Biochemist: The target is a DUF4440 domain-containing protein from Actinomycetes: MPDSEREAELLDAERTLQAAQRAGDVAALDQLLVDQLIAIGPQGGKHTKREDLAAHRDRTSVIEELVEEELDLLVVGSTGVTFFLGRVAGVFDGGPFAARLRYTRTWIHDDAHGWRVLAAHISPV

The starting minibinder is: MDFKDLSIEEQIEILSKEIEEVLGDDAEGRSIDPIFDDDGKVRNFFFLVPSKSWKETQEYSKKVYKIVKENFKKQ

Predicted structure:
């Protein structure tokens, strides 16, 4: 499959992930994250897939507002990276927040699952 | 007049004043941006200030979120 088609699919996957996060849609998130996921939160803490899903399920992580300002994509074979910049508001670790955040997400592709997130790093700017 | 019926400029003036009263110099460099509903009406505001740490970001957000919510509840 050409890299241009995978890039378009990656864009769709990123936007689907953003929508699932805004909705707190744990089932959709489960399909978009690999089991080995490691995510680094805005305080530098490491989180597993199980912990990430639990935060959404328990509403200790809630995204109430998300405004994308920039999105860049990089695809090399079955590896993808998305670089998001945006304004995000909601609840994190049980406390309210509003911040401009950068997300770097590393994605992997296979024919059975499409694009799924392997790693993520979130930093305030 | 209810806060929701004011112009965006008037809403931002009220919010800026109240936020500056609570944050003082920490409000420097802030932005206050409207968030619109599907009808084009303001339903919320993003308030952003350059922060030094995530803990400070959450402490500022807690104060500002209360100010924004309370203004939308005023009659």
């Amino acid at each position: 499959m050409p890299d241009s088609e995978r890039e378009a699919e990656l864009l769709d996957a990123e936007r689907t992930l953003q929508a699932a996060q805004r909705a707190g849609d744990v089932a959709a998130l489960d399909q978009l994250l690999v089991d080995q996921l490691i995510a680094i939160g805005p305080q530098g803490g490491k989180h597993t897939k199980r912990e990430d899903l639990a935060a959404h399920r328990d509403r200790t992580s809630v995204i109430e507002e998300l405004v994308e300002e920039e999105l860049d994509l990089l695809v090399v074979g079955s590896t993808g990276v998305t670089f998001f910049l945006g304004r995000v508001a909601g609840v994190f670790d049980g406390g309210p927040f509003a911040a401009r955040l950068r997300y770097t997400r590393t994605w992997i592709h296979d024919d059975a699952h499409g694009w799924r997130v392997l790693a993520a790093h979130i930093s305030p700017v | 007049m209810d806060f929701k019926d004011l112009s965006i400029e008037e809403q931002i003036e009220i919010l800026s004043k109240e936020i500056e009263e609570v944050l003082g110099d920490d409000a420097e460099g802030r932005s206050i941006d409207p968030i619109f509903d599907d009808d084009g009406k303001v339903r919320n505001f993003f308030f952003l200030v350059p922060s030094k740490s995530w803990k400070e970001t959450q402490e500022y957000s807690k104060k500002v979120y209360k100010i924004v919510k309370e203004n939308f509840k005023k009659q």

Structural biologist: All structures and binding outcomes here are computed predictions, not measurements.

Biochemist: What happens on changing the binder's arginine 43 to lysine, tryptophan 54 to phenylalanine and tyrosine 65 to lysine?

Structural biologist: The variant ranks lower than the start and has no reliable placement. Originally, Arg43 forms a salt bridge with target Glu65, Trp54 fills a largely hydrophobic pocket, and Tyr65 has no steady partner. The smaller ring may underfill that pocket, but the edits aren't separable.

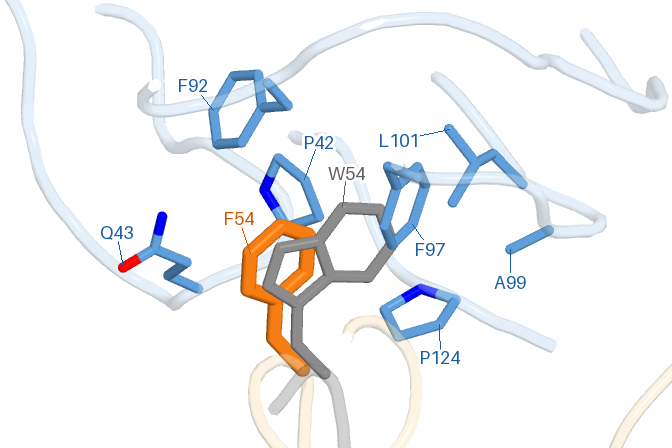
Tryptophan 54 to phenylalanine, old side chain gray and new orange, with target residues including Phe92, Phe97 and Leu101 in blue. These views use one predicted model apiece and draw its polar contacts as dashes; the description keeps to bonds found in a majority of the models.

Biochemist: And aspartate 33 to glutamate with glutamine 58 to alanine?

Structural biologist: Predicted binding is weaker, and the pose uncertain. In the incumbent, still the start, Asp33 pairs with target Arg87, while Gln58 hydrogen-bonds to the target backbone at Phe92 and Gly95. Glutamate keeps the charge but reaches farther; alanine's side chain cannot hydrogen-bond.

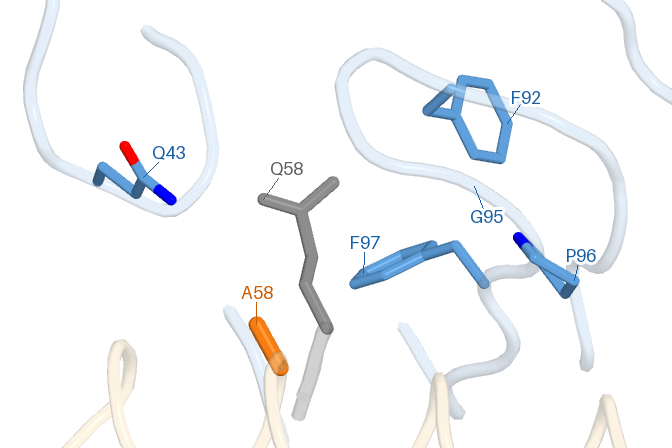
Glutamine 58 to alanine, beside target Phe92 and Gly95.

Biochemist: Isoleucine 35 to arginine, arginine 43 to asparagine and glutamine 58 to methionine?

Structural biologist: This ranks lower too, without a dependable pose. The incumbent's Ile35 and Arg43 both meet target Glu65. Disturbing them, or removing the binder's Gln58 amide, could be responsible.

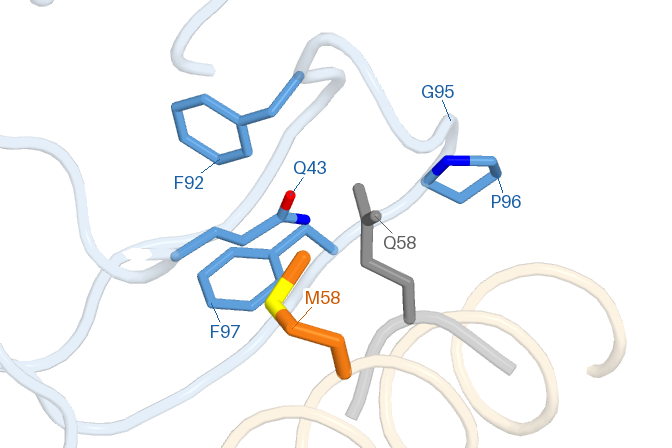
Glutamine 58 to methionine, near target Phe92, Gly95 and Pro96.

Biochemist: What about aspartate 2 to lysine with serine 31 to glutamate?

Structural biologist: The modelled interface improves, making this the incumbent. On the binder's first strand, Glu31 gains a salt bridge to target Arg100 where serine had no steady contact. Binder Tyr65 also gains a hydrogen bond to the target's Gly90 backbone. Loop position 2 stays unengaged, so the new charge pair is a plausible contributor, though not isolated.

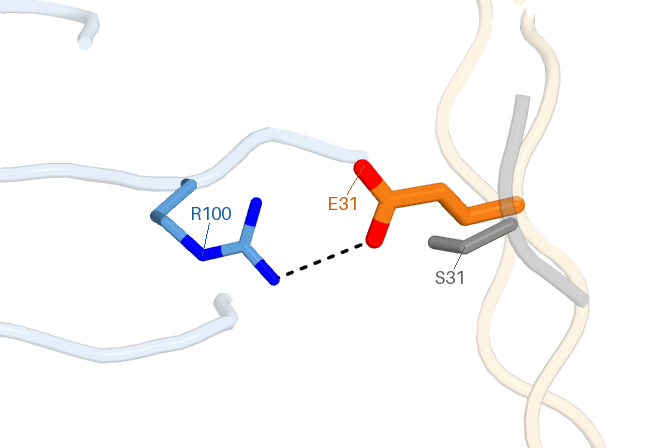
Serine 31 to glutamate, with target Arg100.

Biochemist: How does serine 61 to valine fare?

Structural biologist: Predicted binding is much weaker, with no settled pose. Ser61, on the binder's second helix, lies against target Phe97 and hydrogen-bonds to the Ala98 backbone. Valine lacks the hydroxyl, and its branch probably crowds this spot.

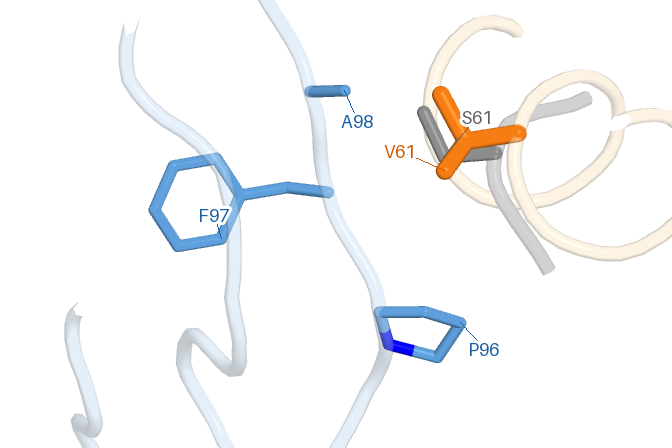
Serine 61 to valine, beside target Phe97 and Ala98.

Biochemist: Phenylalanine 46 to tyrosine with tryptophan 54 to glutamate?

Structural biologist: The variant ranks far lower and cannot be placed reliably. Phe46, on the binder's second strand, normally covers target Arg87, Val88, Ala89 and Ala98. Both edits add polarity at packing sites, so either could hurt.

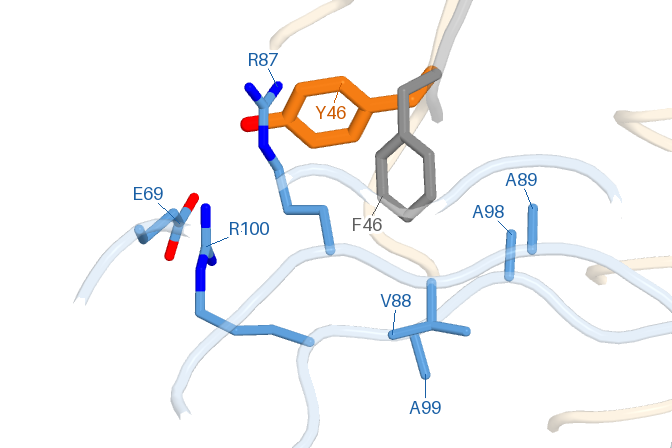
Phenylalanine 46 to tyrosine, overlaid on the earlier pose near target Arg87, Val88 and Ala89.

Biochemist: And phenylalanine 46 to tyrosine alone?

Structural biologist: That suffices to make predicted binding much weaker. The pose is unresolved, but I infer that the target surface under the ring has no room or partner for a hydroxyl.

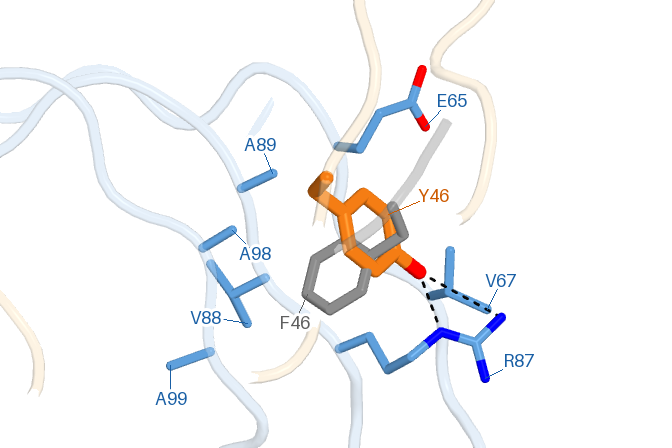
Phenylalanine 46 to tyrosine, with target Val67, Arg87 and Ala89.

Biochemist: Aspartate 33 to leucine, isoleucine 35 to lysine and leucine 48 to tyrosine?

Structural biologist: The modelled interface deteriorates sharply, leaving no trustworthy arrangement. Leucine cannot keep Asp33's salt bridge to target Arg87, lysine alters the packing against target Glu65, and tyrosine may be too bulky where Leu48 meets target Ala99 and Arg100. Their individual costs are unknown.

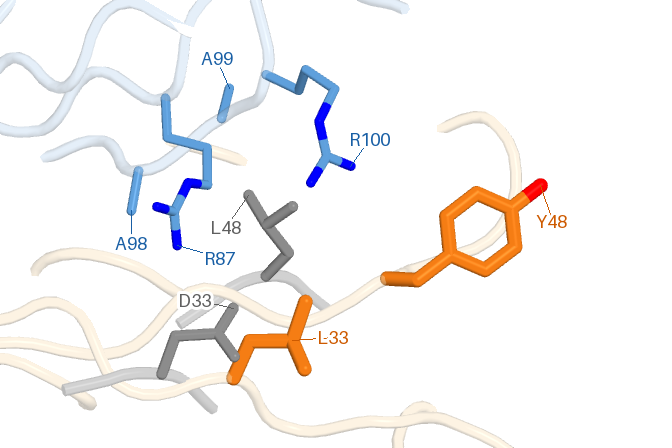
Leucine 48 to tyrosine and aspartate 33 to leucine, overlaid on the earlier pose near target Arg87 and Arg100.

Biochemist: What does phenylalanine 46 to glutamate do?

Structural biologist: It ranks far lower, with no clear docking. A carboxylate replaces the ring lying across the target's Arg87 to Ala89 strand. Together with tyrosine, this suggests the site needs nonpolar packing despite the nearby arginine.

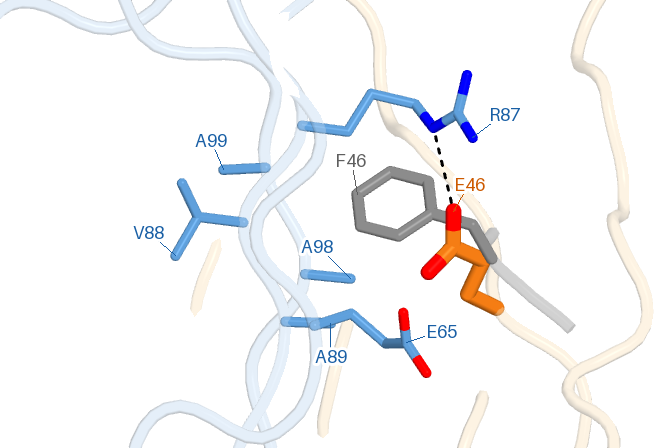
Phenylalanine 46 to glutamate, near target Glu65, Arg87 and Ala89.

Biochemist: Serine 51 to alanine, tyrosine 60 to phenylalanine and tyrosine 65 to lysine?

Structural biologist: Predicted binding is stronger, and all three edits carry forward. Binder Tyr65 had hydrogen bonds to target Glu64 and the Gly90 backbone, and rested on Pro96; Lys65 makes a salt bridge with Glu64. Positions 51 and 60 have no lasting target contact before or after. Charge pairing may explain the gain, but the other edits could contribute.

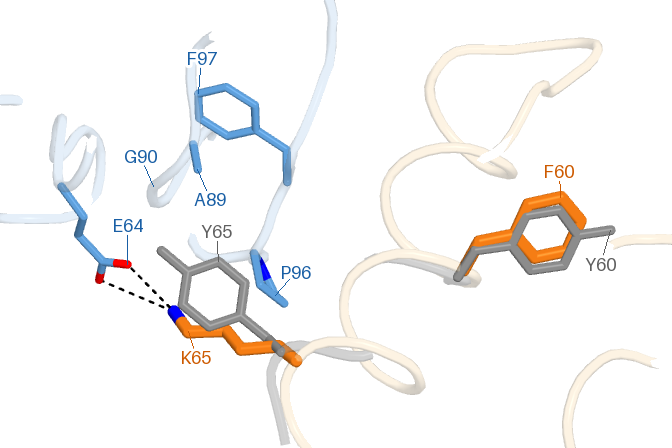
Tyrosine 65 to lysine and tyrosine 60 to phenylalanine, with target Glu64, Gly90 and Pro96.

Biochemist: Isoleucine 35 to tyrosine, leucine 48 to phenylalanine and glutamine 58 to isoleucine?

Structural biologist: This ranks far below the new incumbent, and its placement is doubtful. Rings replace aliphatic side chains against target Glu65 and around Ala99, possibly crowding them. Isoleucine also cannot reproduce Gln58's hydrogen bonds to the target loop.

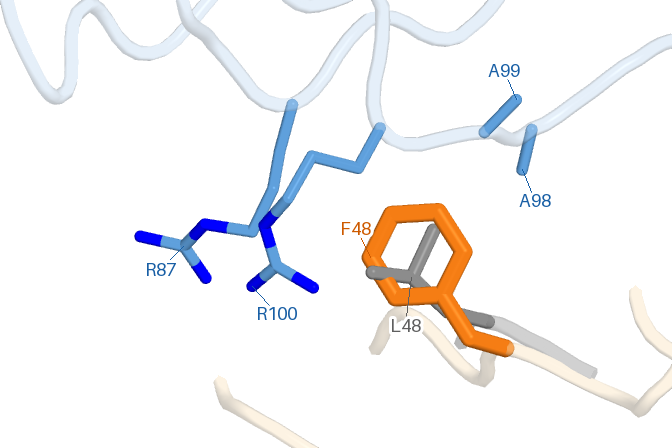
Leucine 48 to phenylalanine, overlaid on the earlier pose near target Arg87, Ala99 and Arg100.

Biochemist: How about isoleucine 35 to lysine with tryptophan 54 to phenylalanine?

Structural biologist: The modelled interface deteriorates greatly. Lys35 keeps the packing on target Glu65 and adds a salt bridge, but binder Arg43 loses its own. Phe54 still touches target Pro42, Gln43, Phe92 and Phe97, yet no longer reaches Ala99, Leu101 or Pro124. The variant seems to merely swap salt bridges while underfilling the pocket, and new contacts from binder Thr57 and Gln58 don't compensate.

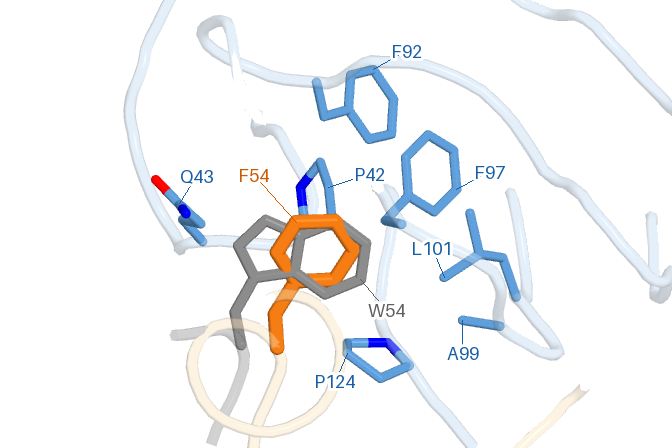
Tryptophan 54 to phenylalanine, with target Phe97, Ala99, Leu101 and Pro124.

Biochemist: And phenylalanine 47 to valine?

Structural biologist: It ranks higher and becomes the incumbent. Phe47 rests against target Ala98, whereas valine only grazes it, so the contacts don't explain the gain. Valine's preference for strands might help.

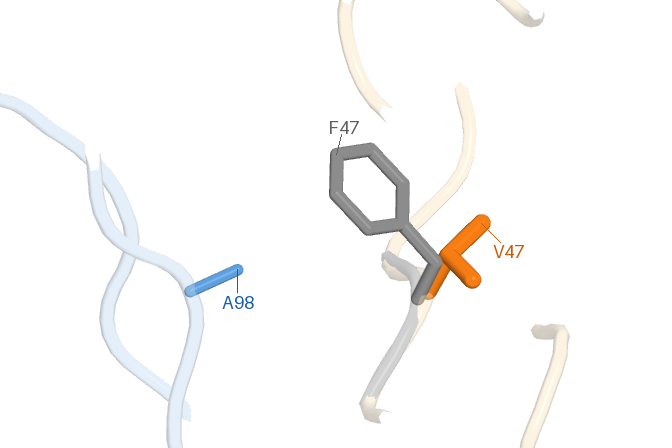
Phenylalanine 47 to valine, beside target Ala98.

Biochemist: Leucine 48 to glycine, tryptophan 54 to isoleucine and serine 61 to methionine?

Structural biologist: Predicted binding is far weaker, and no convincing pose emerges. The edits remove Leu48's packing, shrink the pocket residue and replace the hydroxyl bonded to target Ala98 with a long side chain. Any could matter.

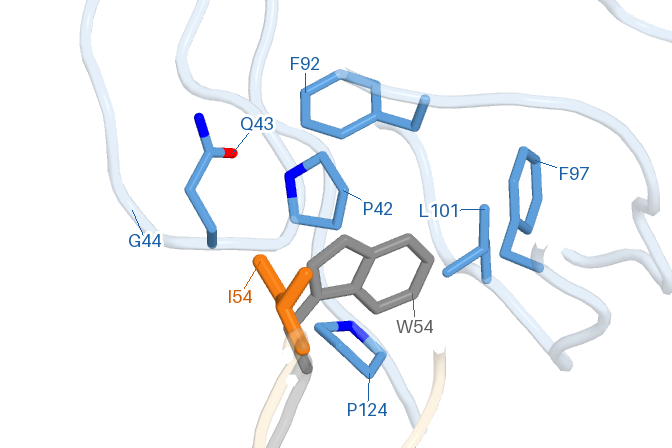
Tryptophan 54 to isoleucine, overlaid on the earlier pose near target Phe92, Phe97 and Leu101.

Biochemist: What comes of tryptophan 54 to aspartate?

Structural biologist: The modelled interface deteriorates severely. Of tryptophan's target partners, aspartate keeps only Gln43, and binder Gln58 loses its bonds to target Phe92 and Gly95. The large ring apparently both fills the pocket and positions the helix for neighbouring hydrogen bonds.

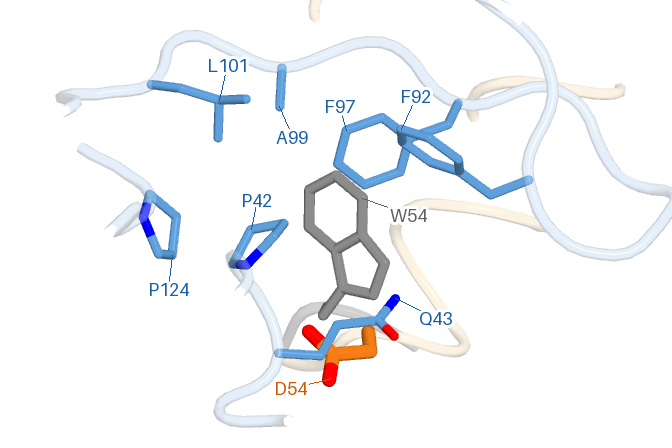
Tryptophan 54 to aspartate, with target Gln43, Phe92 and Phe97.

Biochemist: Phenylalanine 46 to arginine with glutamine 58 to glutamate?

Structural biologist: That ranks much lower, with the geometry undetermined. Arginine brings charge to Phe46's patch around target Val67 and Ala89. Glutamate has Gln58's shape but cannot donate hydrogen bonds to the target's backbone carbonyls. Both are plausible causes.

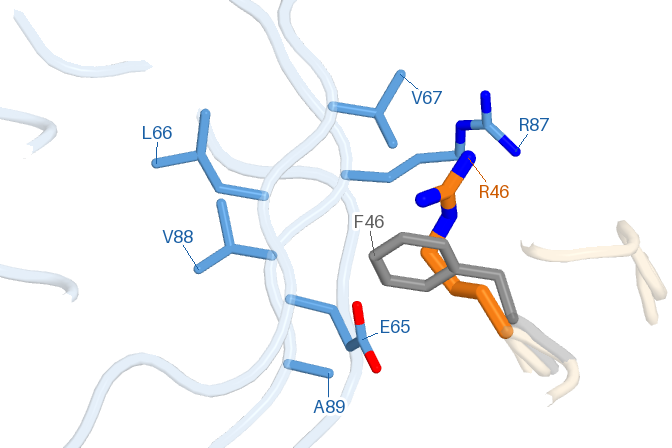
Phenylalanine 46 to arginine, overlaid on the earlier pose near target Val67, Arg87 and Ala89.

Biochemist: And leucine 48 to glycine alone?

Structural biologist: Predicted binding is weaker. Leu48 nestles against target Arg87, Ala98, Ala99 and Arg100, while glycine just brushes Ala98. Binder Phe46 trades target Glu65 and Val67 for Ala98 and Ala99, perhaps partly filling the gap.

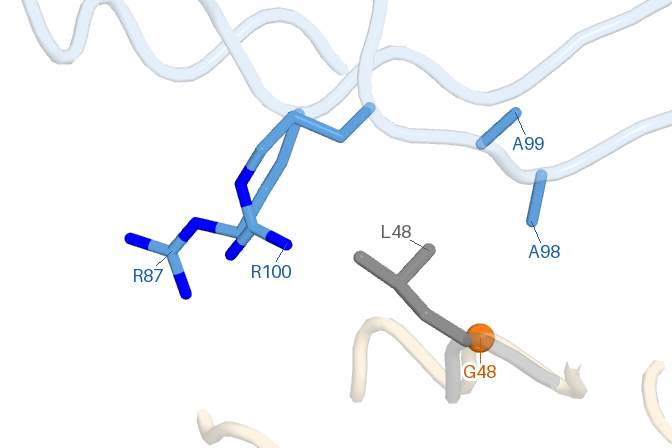
Leucine 48 to glycine, with target Arg87, Ala98, Ala99 and Arg100.

Biochemist: Which design ranks highest overall?

Structural biologist: The one combining aspartate 2 to lysine, serine 31 to glutamate, phenylalanine 47 to valine, serine 51 to alanine, tyrosine 60 to phenylalanine and tyrosine 65 to lysine. It ranks far higher than the start, with a confidently modelled interface: MKFKDLSIEEQIEILSKEIEEVLGDDAEGREIDPIFDDDGKVRNFFVLVPAKSWKETQEFSKKVKKIVKENFKKQ

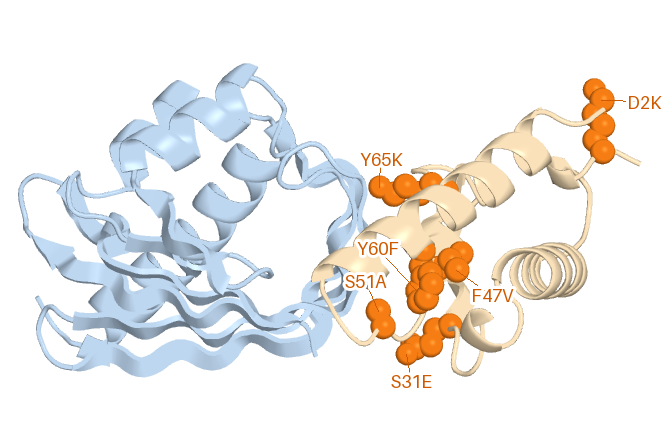
The final complex, target pale blue and binder pale orange, with side chains that differ from the start as orange spheres.

Biochemist: So what does this target want from a binder?

Structural biologist: The predictions favor a closely fitted hydrophobic centre: binder Trp54 in the target pocket around Phe92, Phe97 and Leu101, with binder Phe46 and Leu48 across the target's strands. Beside it, they favor a small hydroxyl at 61 and probably an amide at 58, both bonding to target backbone. At the rim, they favor complementary charges: binder Glu31, Asp33, Arg43 and Lys65 opposite target Arg100, Arg87, Glu65 and Glu64, respectively, though none of these positions is edited alone. They disfavor polarity at 46, a smaller or charged residue at 54, extra bulk at 61 and removing the side chain at 48.